Client: The target is a TonB-linked outer membrane protein of the SusC/RagA family from Marinilabiliaceae, possibly just one domain: MKKALLLFAMVTFMSMSSFTGEKNNKAKATVVAKTSINGSVMDETTGETLVGVEVILEGTDLKTYTDFDGHFTFDGVSVGKYTVNAKLISYNEIKGRELKVEASTHNHIAFKMKQANK

The starting nanobody is: EVQLVESGGGLVQPGGSLRLSCAASGFTSRNYIFAWFRQAPGKEREFVAESINTRRIKYGASVVGRFTMSRDDSKNTVYLQMNSLRAEDTAVYYCAAVSEFEADNEFDYWGQGTLVTVSS

The two are predicted to dock like this:
């Protein structure tokens, strides 16, 4: 069984047909490349989902926390490359995890966090 | 080992409704992300809906407000309720799944698809 490559090229919403004014097929394309990032965080050893993990999109003001199922979401994210950090007390911090955000709405990242040694 | 089988496709008039089902087998846990995709002839595969869990469902812009995805974990089945159908909804609809532990913007499992034709 082969993984399907989910590289959806941005689906352009072509403007309505000709306007009375300027006819512009591509120079003024207003395709909005806003999407979401969804993720999950779990303990690397046990596979248990981790609640309350602080997740930050580095270089932005966006920060969120995992819910009771270990899930998090960033809404309204532009297409681009981001660095994602995850932090939870008693766990080694994950820094520098890269994610390429695409116009497809399946931008999912999974963190497996390791408990800090004593 | 995970297998997905879609059903419920068919011919429907514009403005009509259809409900698609995706029966999943080979699962040992509820930790799968399910999605619906569609592909019209000559077009790229298009995202339709995604269910990470029972609380988080996302829709493609072209279907939001008209389609509703749901899942019934007791039956190991996901659904796509399609209302207010239009000619441009004509496509082969695919169910897809990936473990949330292995998610990396790709789906590992795909059904064979079910054809939906919207025509007067």
């Amino acid at each position: 069984m082969k993984k399907a490559l989910l590289l959806f090229a941005m689906v352009t919403f072509m403007s309505m047909s000709s306007f009375t004014g300027e006819k512009n097929n591509k120079a003024k394309a207003t395709v909005v490349a806003k999407t979401s990032i969804n993720g999950s965080v779990m303990d690397e050893t046990t596979g248990e989902t981790l609640v309350g993990v602080e997740v930050i999109l580095e270089g932005t003001d966006l920060k969120t926390y995992t819910d009771f199922d270990g899930h998090f979401t960033f809404d309204g994210v532009s297409v681009g490359k981001y660095t994602v950090n995850a932090k939870l007390i008693s766990y080694n911090e994950i820094k520098g995890r890269e994610l390429k955000v695409e116009a497809s709405t399946h931008n999912h990242i999974a963190f497996k966090m390791k408990q800090a040694n004593k | 080992e995970v297998q997905l089988v879609e059903s419920g496709g068919g011919l429907v008039q514009p403005g009509g409704s259809l409900r698609l089902s995706c029966a999943a087998s080979g699962f040992t846990s509820r930790n799968y992300i399910f999605a619906w995709f569609r592909q019209a002839p000559g077009k790229e595969r298009e995202f339709v809906a995604e269910s990470i869990n029972t609380r988080r469902i996302k829709y493609g812009a072209s279907v939001v407000g008209r389609f509703t995805m749901s899942r019934d974990d007791s039956k190991n089945t996901v659904y796509l309720q399609m209302n207010s159908l239009r000619a441009e909804d004509t496509a082969v609809y695919y169910c897809a799944a990936v473990s949330e532990f292995e998610a990396d913007n790709e789906f590992d499992y795909w059904g064979q698809g079910t054809l939906v034709t919207v025509s007067s």

Where is the site?

Consultant: It covers target strand residues T35, S36, N38 to M42, D67, H71 to T73, N107, H108 and A110 to K112, plus loop residues T49, D69 and S104 to H106. Numbering is sequential along each chain, with no antibody scheme. The structures are models, so every effect on binding is a prediction rather than a measurement. We compare each variant with the parent, the best design so far.

Client: What do N31R in the nanobody's CDR1 and E50D and I52L in CDR2 do?

Consultant: The start has no reliable pose to supply earlier contacts. This variant is predicted to bind better and becomes the parent. R31 hydrogen-bonds to the target's D69 backbone, D50 grazes its N38 and H106, and L52 rests against its N38, H71 and H108. Leucine's shape may suit that polar patch, but the credit can't be divided.

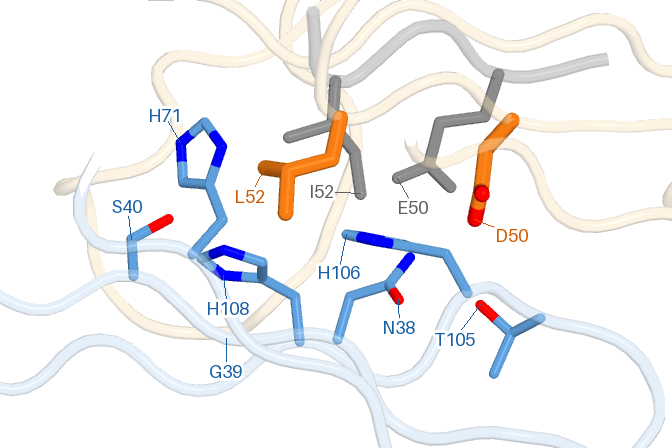
I52L and E50D near target N38, H71, H106 and H108, with old side chains gray, new ones orange and target residues blue. Throughout, dashed lines are the polar contacts of just the one model drawn; the text follows the consensus of the predictions, so the two can differ.

Client: And R31I, F34M and E100Q?

Consultant: R31 bonds to the target's D69 backbone, and F34 has no stable contact. E100, in CDR3, packs against and hydrogen-bonds to target S40 and H71. The combination is computed to be strongly unfavorable, with no dependable pose. Isoleucine can't donate arginine's side-chain bond and glutamine lacks glutamate's charge, so either could contribute.

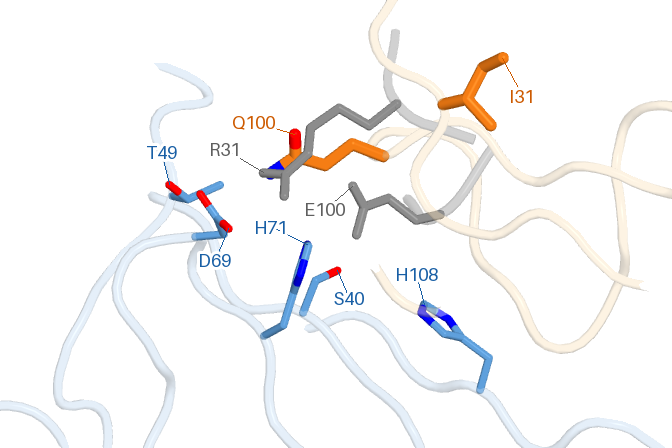
E100Q and R31I beside target S40, D69 and H71.

Client: What about R31L with N53D and R55D in CDR2?

Consultant: Besides R31's backbone bond, N53 touches and hydrogen-bonds to target H71, and R55 forms salt bridges with target D67 and D69. This variant is predicted to bind much worse, and its placement is uncertain. Adding aspartates near an acidic patch plausibly causes repulsion, though R31L comes with them.

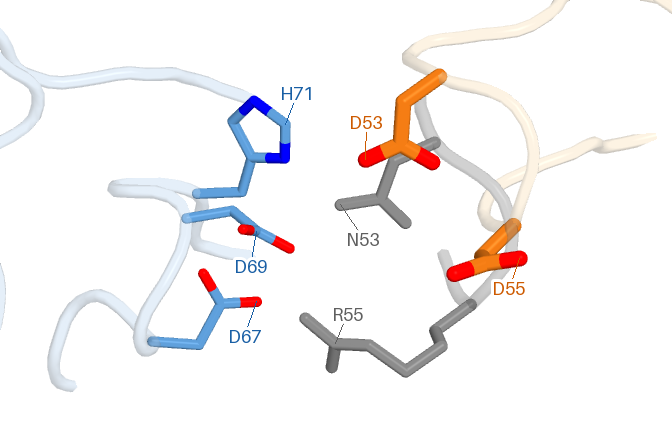
N53D and R55D near target D67, D69 and H71.

Client: Suppose we make R31S, R55G and F101S.

Consultant: The arginines engage the target's D67 and D69 patch, while F101 in CDR3 lies against its S40 and M42. The variant is predicted to bind worse, and no clear pose emerges. These small replacements probably sacrifice both polar reach and hydrophobic contact.

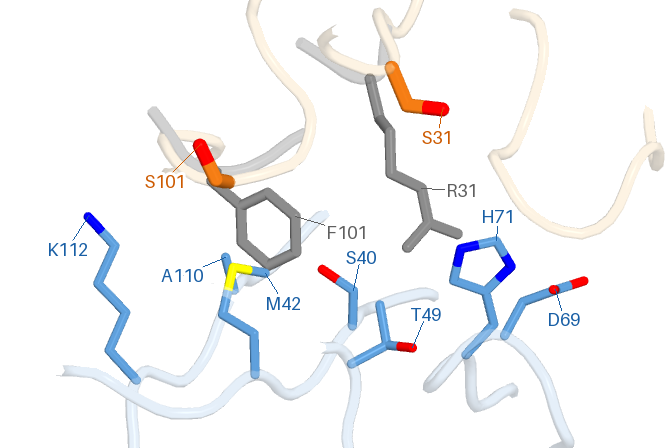
F101S and R31S with target S40, M42 and D69.

Client: What does R31S do alone?

Consultant: It replaces the side chain bonded to the target's D69 backbone, and is computed to be unfavorable. S31 makes no lasting contact and the nanobody shifts: R56 trades target D67 for D75, and D50 gains a hydrogen bond to target H106. Arginine's reach seems to help position this parent.

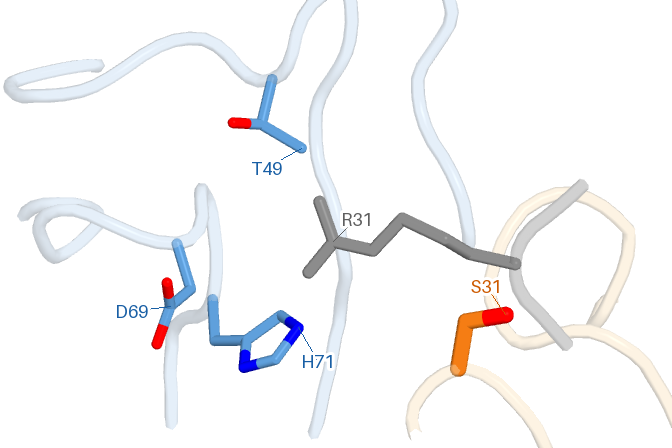
R31S near target T49, D69 and H71.

Client: How about D50E, F101L and F107L?

Consultant: D50 skims target N38 and H106, F101 covers target S40 and M42, and F107 in CDR3 leans on target H106. Together the mutations are predicted to bind worse, with no trustworthy pose. Leucine is hydrophobic but lacks a broad, flat ring, which may matter at either phenylalanine.

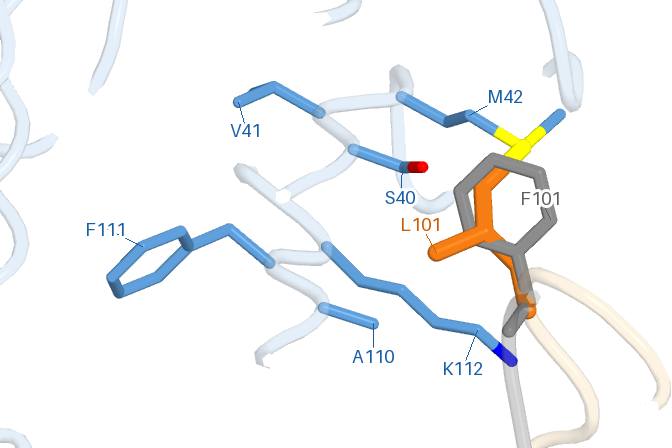
F101L beside target S40, M42, A110 and K112.

Client: And E100L by itself?

Consultant: E100 hydrogen-bonds to target S40 and H71 and lies against both. Leucine here is computed to be highly unfavorable, leaving the pose unresolved. It offers bulk but can't accept hydrogen bonds, so the carboxylate looks like an anchor.

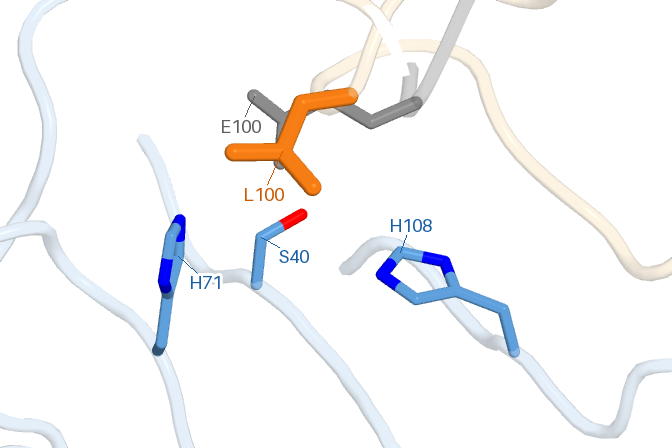
E100L facing target S40, H71 and H108.

Client: What happens with A103E in CDR3?

Consultant: A103 has no steady partner on the target. The variant is predicted to bind better and becomes the parent. E103 has no steady partner either, and R55 loses its salt bridge to target D69, so the contacts don't explain the gain.

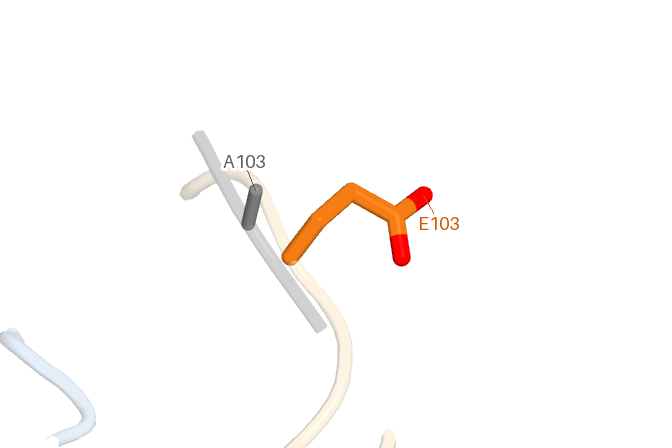
A103E, with no target residue close enough to draw.

Client: Take I33M, D50E and L52I together.

Consultant: I33 in CDR1 sits against target H108, D50 now touches and hydrogen-bonds to target H106, and L52 meets target N38, H71 and H108. Though conservative, the set is computed to be very unfavorable, and the pose becomes unreliable. The fit around these histidines may depend on exact shape, but no one mutation can be blamed.

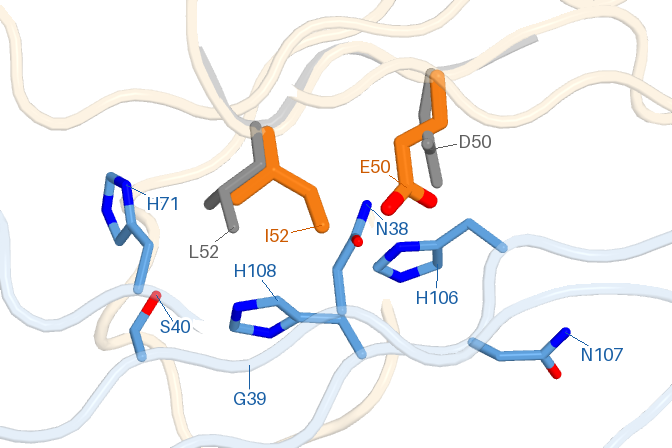
L52I and D50E near target N38, H71, H106 and H108, with the variant overlaid on the earlier pose.

Client: What about L52G and R55Y?

Consultant: L52 lies against target N38, H71 and H108, while R55 has no stable contact in this parent. The pair is predicted to bind far worse. G52 only brushes N38, and Y55 finds no lasting partner. N53 and R56 lose hold of target H71, and R56 swaps target D67 for D75. Removing leucine's bulk may unseat its neighbors, although R55Y could contribute.

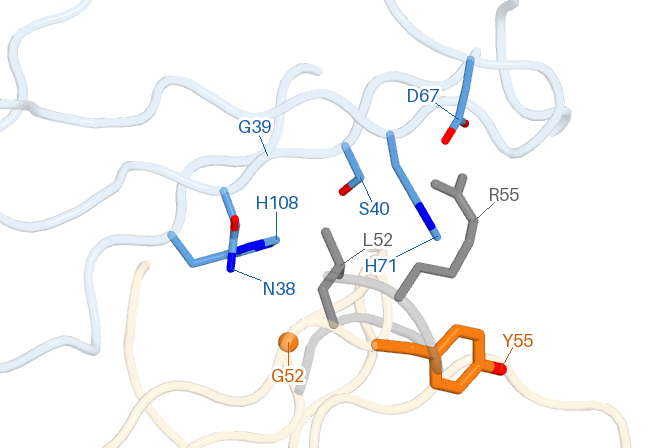
L52G and R55Y near target N38, D67, H71 and H108.

Client: And I33L alone?

Consultant: I33 rests on target H108. Its isomer is computed to be unfavorable here. L33 still rests on H108, so the contacts give no explanation; isoleucine's branching near the backbone may simply fit better.

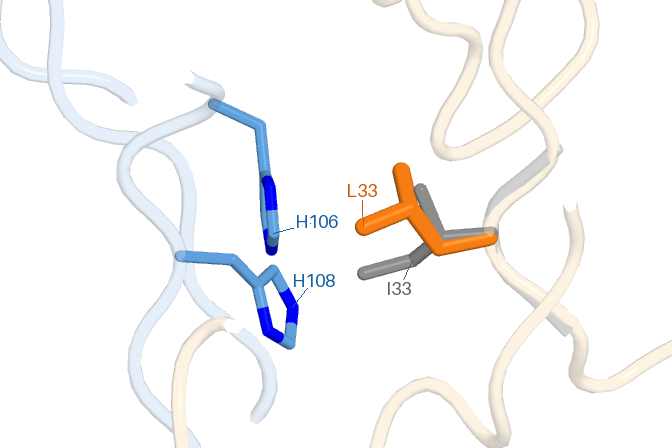
I33L beside target H106 and H108, with the old binder overlaid on the new pose.

Client: How do D50E and E102D fare?

Consultant: D50 touches and hydrogen-bonds to target H106, and E102 in CDR3 has no persistent contact. This pair is predicted to bind better, and both carry forward. The restored E50 keeps the H106 interactions, D102 grazes target A110, and K58 exchanges packing against target S36 for a bond to its backbone. Either mutation could be responsible, but glutamate at 50 appears acceptable despite its presence in earlier setbacks.

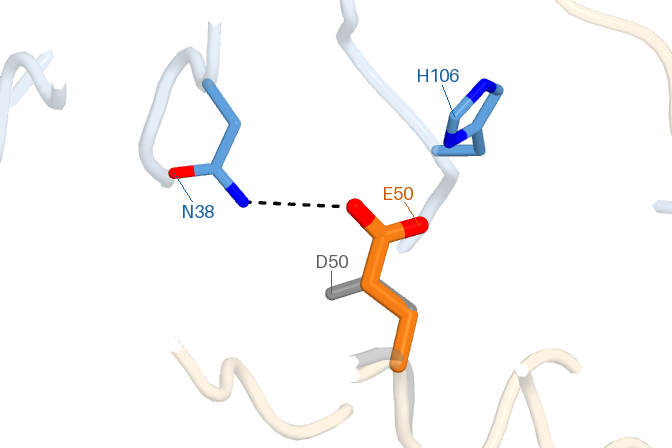
D50E near target N38 and H106, with the old binder overlaid on the new pose.

Client: What of S99H and D104Q in CDR3?

Consultant: Neither original residue holds a contact with the target. The mutations are computed to be favorable, giving a new parent. H99 and Q104 hold none either, so any effect on loop shape or overall charge is conjecture.

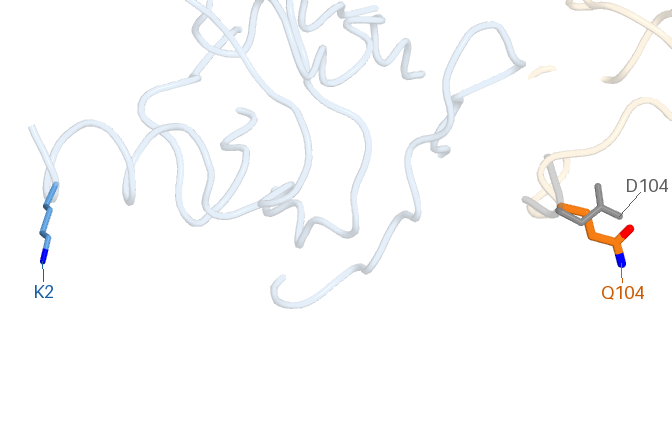
D104Q with target K2.

Client: What does K58N do in CDR2?

Consultant: K58 hydrogen-bonds to the backbone of target S36 and T105. The variant is predicted to bind much worse. N58 only skims target S36 and N38, and the pose moves. L52 leaves target H71 and H108, and R31 loses a bond it has by now formed to the target's G47 backbone. New contacts from R56, F101 and E103 to target D75, T49 and K112, respectively, don't compensate. In this setting, the shorter side chain may fail to hold CDR2 in place.

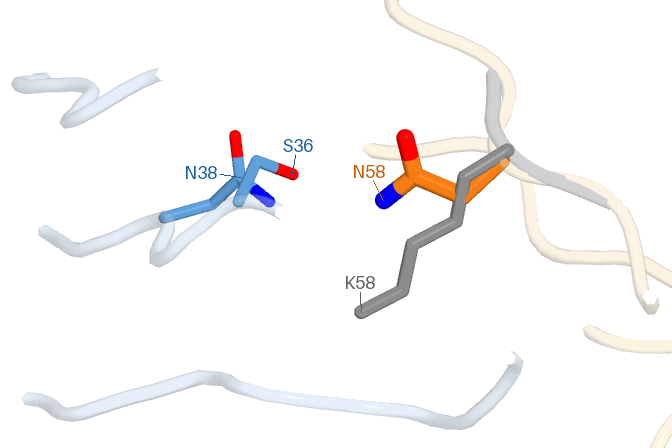
K58N near target S36 and N38, with the old binder overlaid on the new pose.

Client: And L52R?

Consultant: L52 nestles against target N38, H71 and H108. Arginine there is computed to be strongly unfavorable, and no convincing pose remains. A long, charged side chain probably can't fit where compact leucine does.

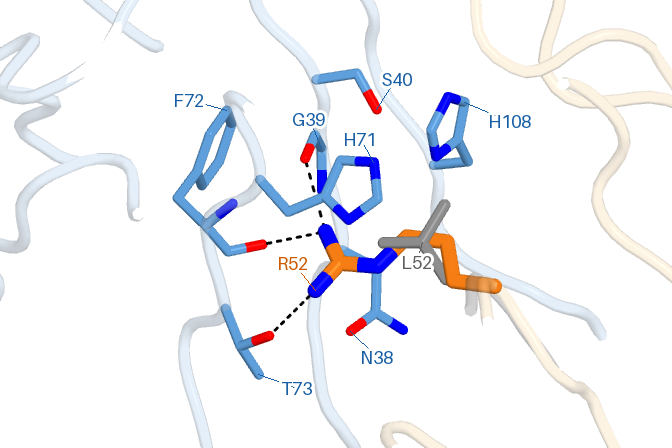
L52R among target N38, H71 and H108.

Client: Suppose N53R is paired with E100L.

Consultant: N53 touches and hydrogen-bonds to target H71. E100 bonds to target S40 and H71, packs against S40, and uses its backbone to bond to target H108. The variant is predicted to bind far worse, without a settled pose. E100L alone does similar damage in an earlier parent, so this says little about N53R.

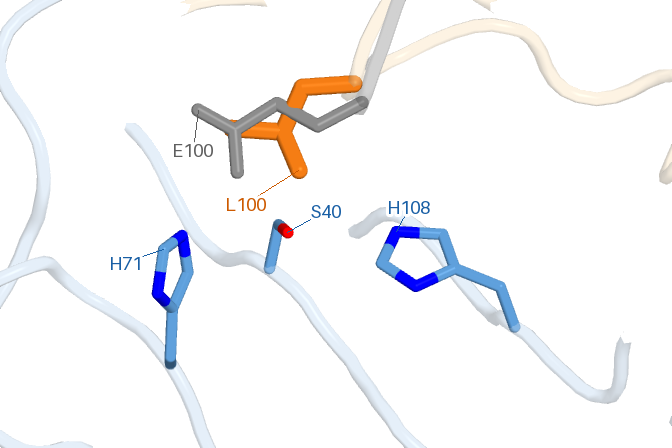
E100L near target S40, H71 and H108, with the variant overlaid on the earlier pose.

Client: What about I57L and K58N in CDR2, with D108A in CDR3?

Consultant: K58 bonds to the target's S36 and T105 backbone, while the nanobody's I57 and D108 lack steady contacts. The combination is predicted to bind better and becomes the parent. N58 hydrogen-bonds to target T35 and the T105 backbone, L57 brushes target S36 and N38, and A108 stays unengaged. E50 gains a bond to the target's N107 backbone. R31 loses its bond to target G47, and R55 loses a salt bridge it had regained with target D69. Since K58N alone is computed to be very unfavorable, one or both companions apparently change how asparagine sits.

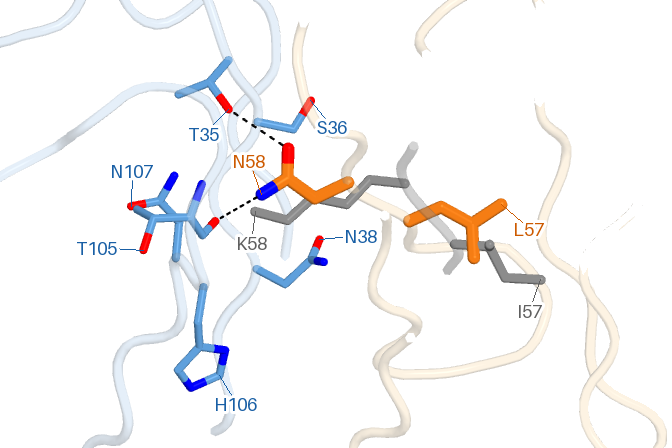
K58N and I57L near target T35, S36, N38 and T105.

Client: And E50R with N53R?

Consultant: E50 lies against target H106 and hydrogen-bonds to it and the N107 backbone; N53 bonds to target H71. The pair is computed to be highly unfavorable, with no credible pose. Arginine's side chain can't replace a hydrogen-bond acceptor and may crowd either position, though the two effects aren't separated.

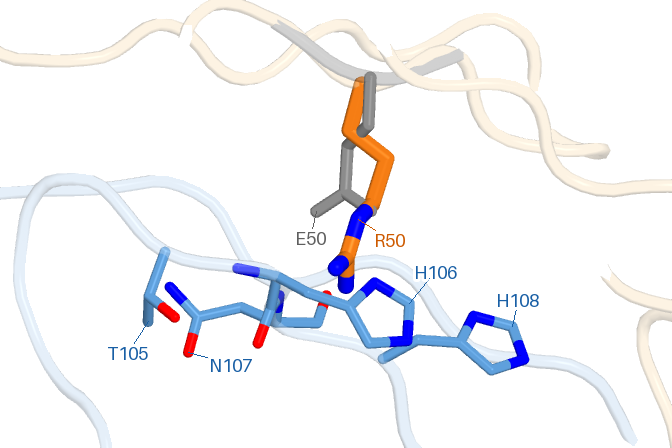
E50R near target H106 and N107, with the variant overlaid on the earlier pose.

Client: Which design comes out best overall?

Consultant: The one carrying N31R, I52L, I57L, K58N, S99H, E102D, A103E, D104Q and D108A, with position 50 back at glutamate. It is predicted to bind far better than the start, with a confidently modeled interface: EVQLVESGGGLVQPGGSLRLSCAASGFTSRRYIFAWFRQAPGKEREFVAESLNTRRLNYGASVVGRFTMSRDDSKNTVYLQMNSLRAEDTAVYYCAAVHEFDEQNEFAYWGQGTLVTVSS

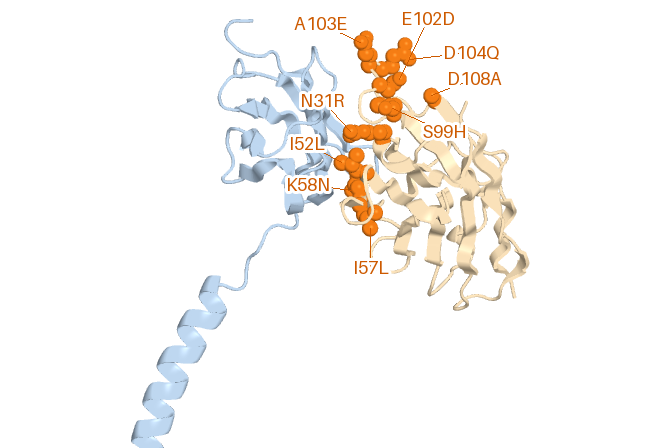
The whole complex, with the target pale blue, the nanobody pale orange and side chains that differ from the start as orange spheres.

Client: So what does this target want from a binder?

Consultant: The predictions favor compact hydrophobic side chains and hydrogen-bonding groups around the target's histidines. The clearest preferences are L52 against target N38, H71 and H108, E100 bonded to target S40 and H71, and I33 against target H106 and H108. Target H106 also receives hydrogen bonds from E50 and N105, and packing from F107 and framework F47. N53 bonds to target H71.

Farther out, the modeled interface places aromatic F101 over target S40 to M42, A110 and K112. It matches charges too, with R56 at target D67 and E103 at target K112. N58 reaches target T35 and T105, but is favored only alongside I57L and D108A. Arginine beats serine at 31 in an early parent, though its contact doesn't last.

The predictions argue against leucine at 33 or 100, arginine at 52, and K58N alone. On weaker evidence from combined mutations, they also disfavor glycine at 52, arginine at 50 or 53, smaller replacements for F101, and acids facing the target's D67 and D69.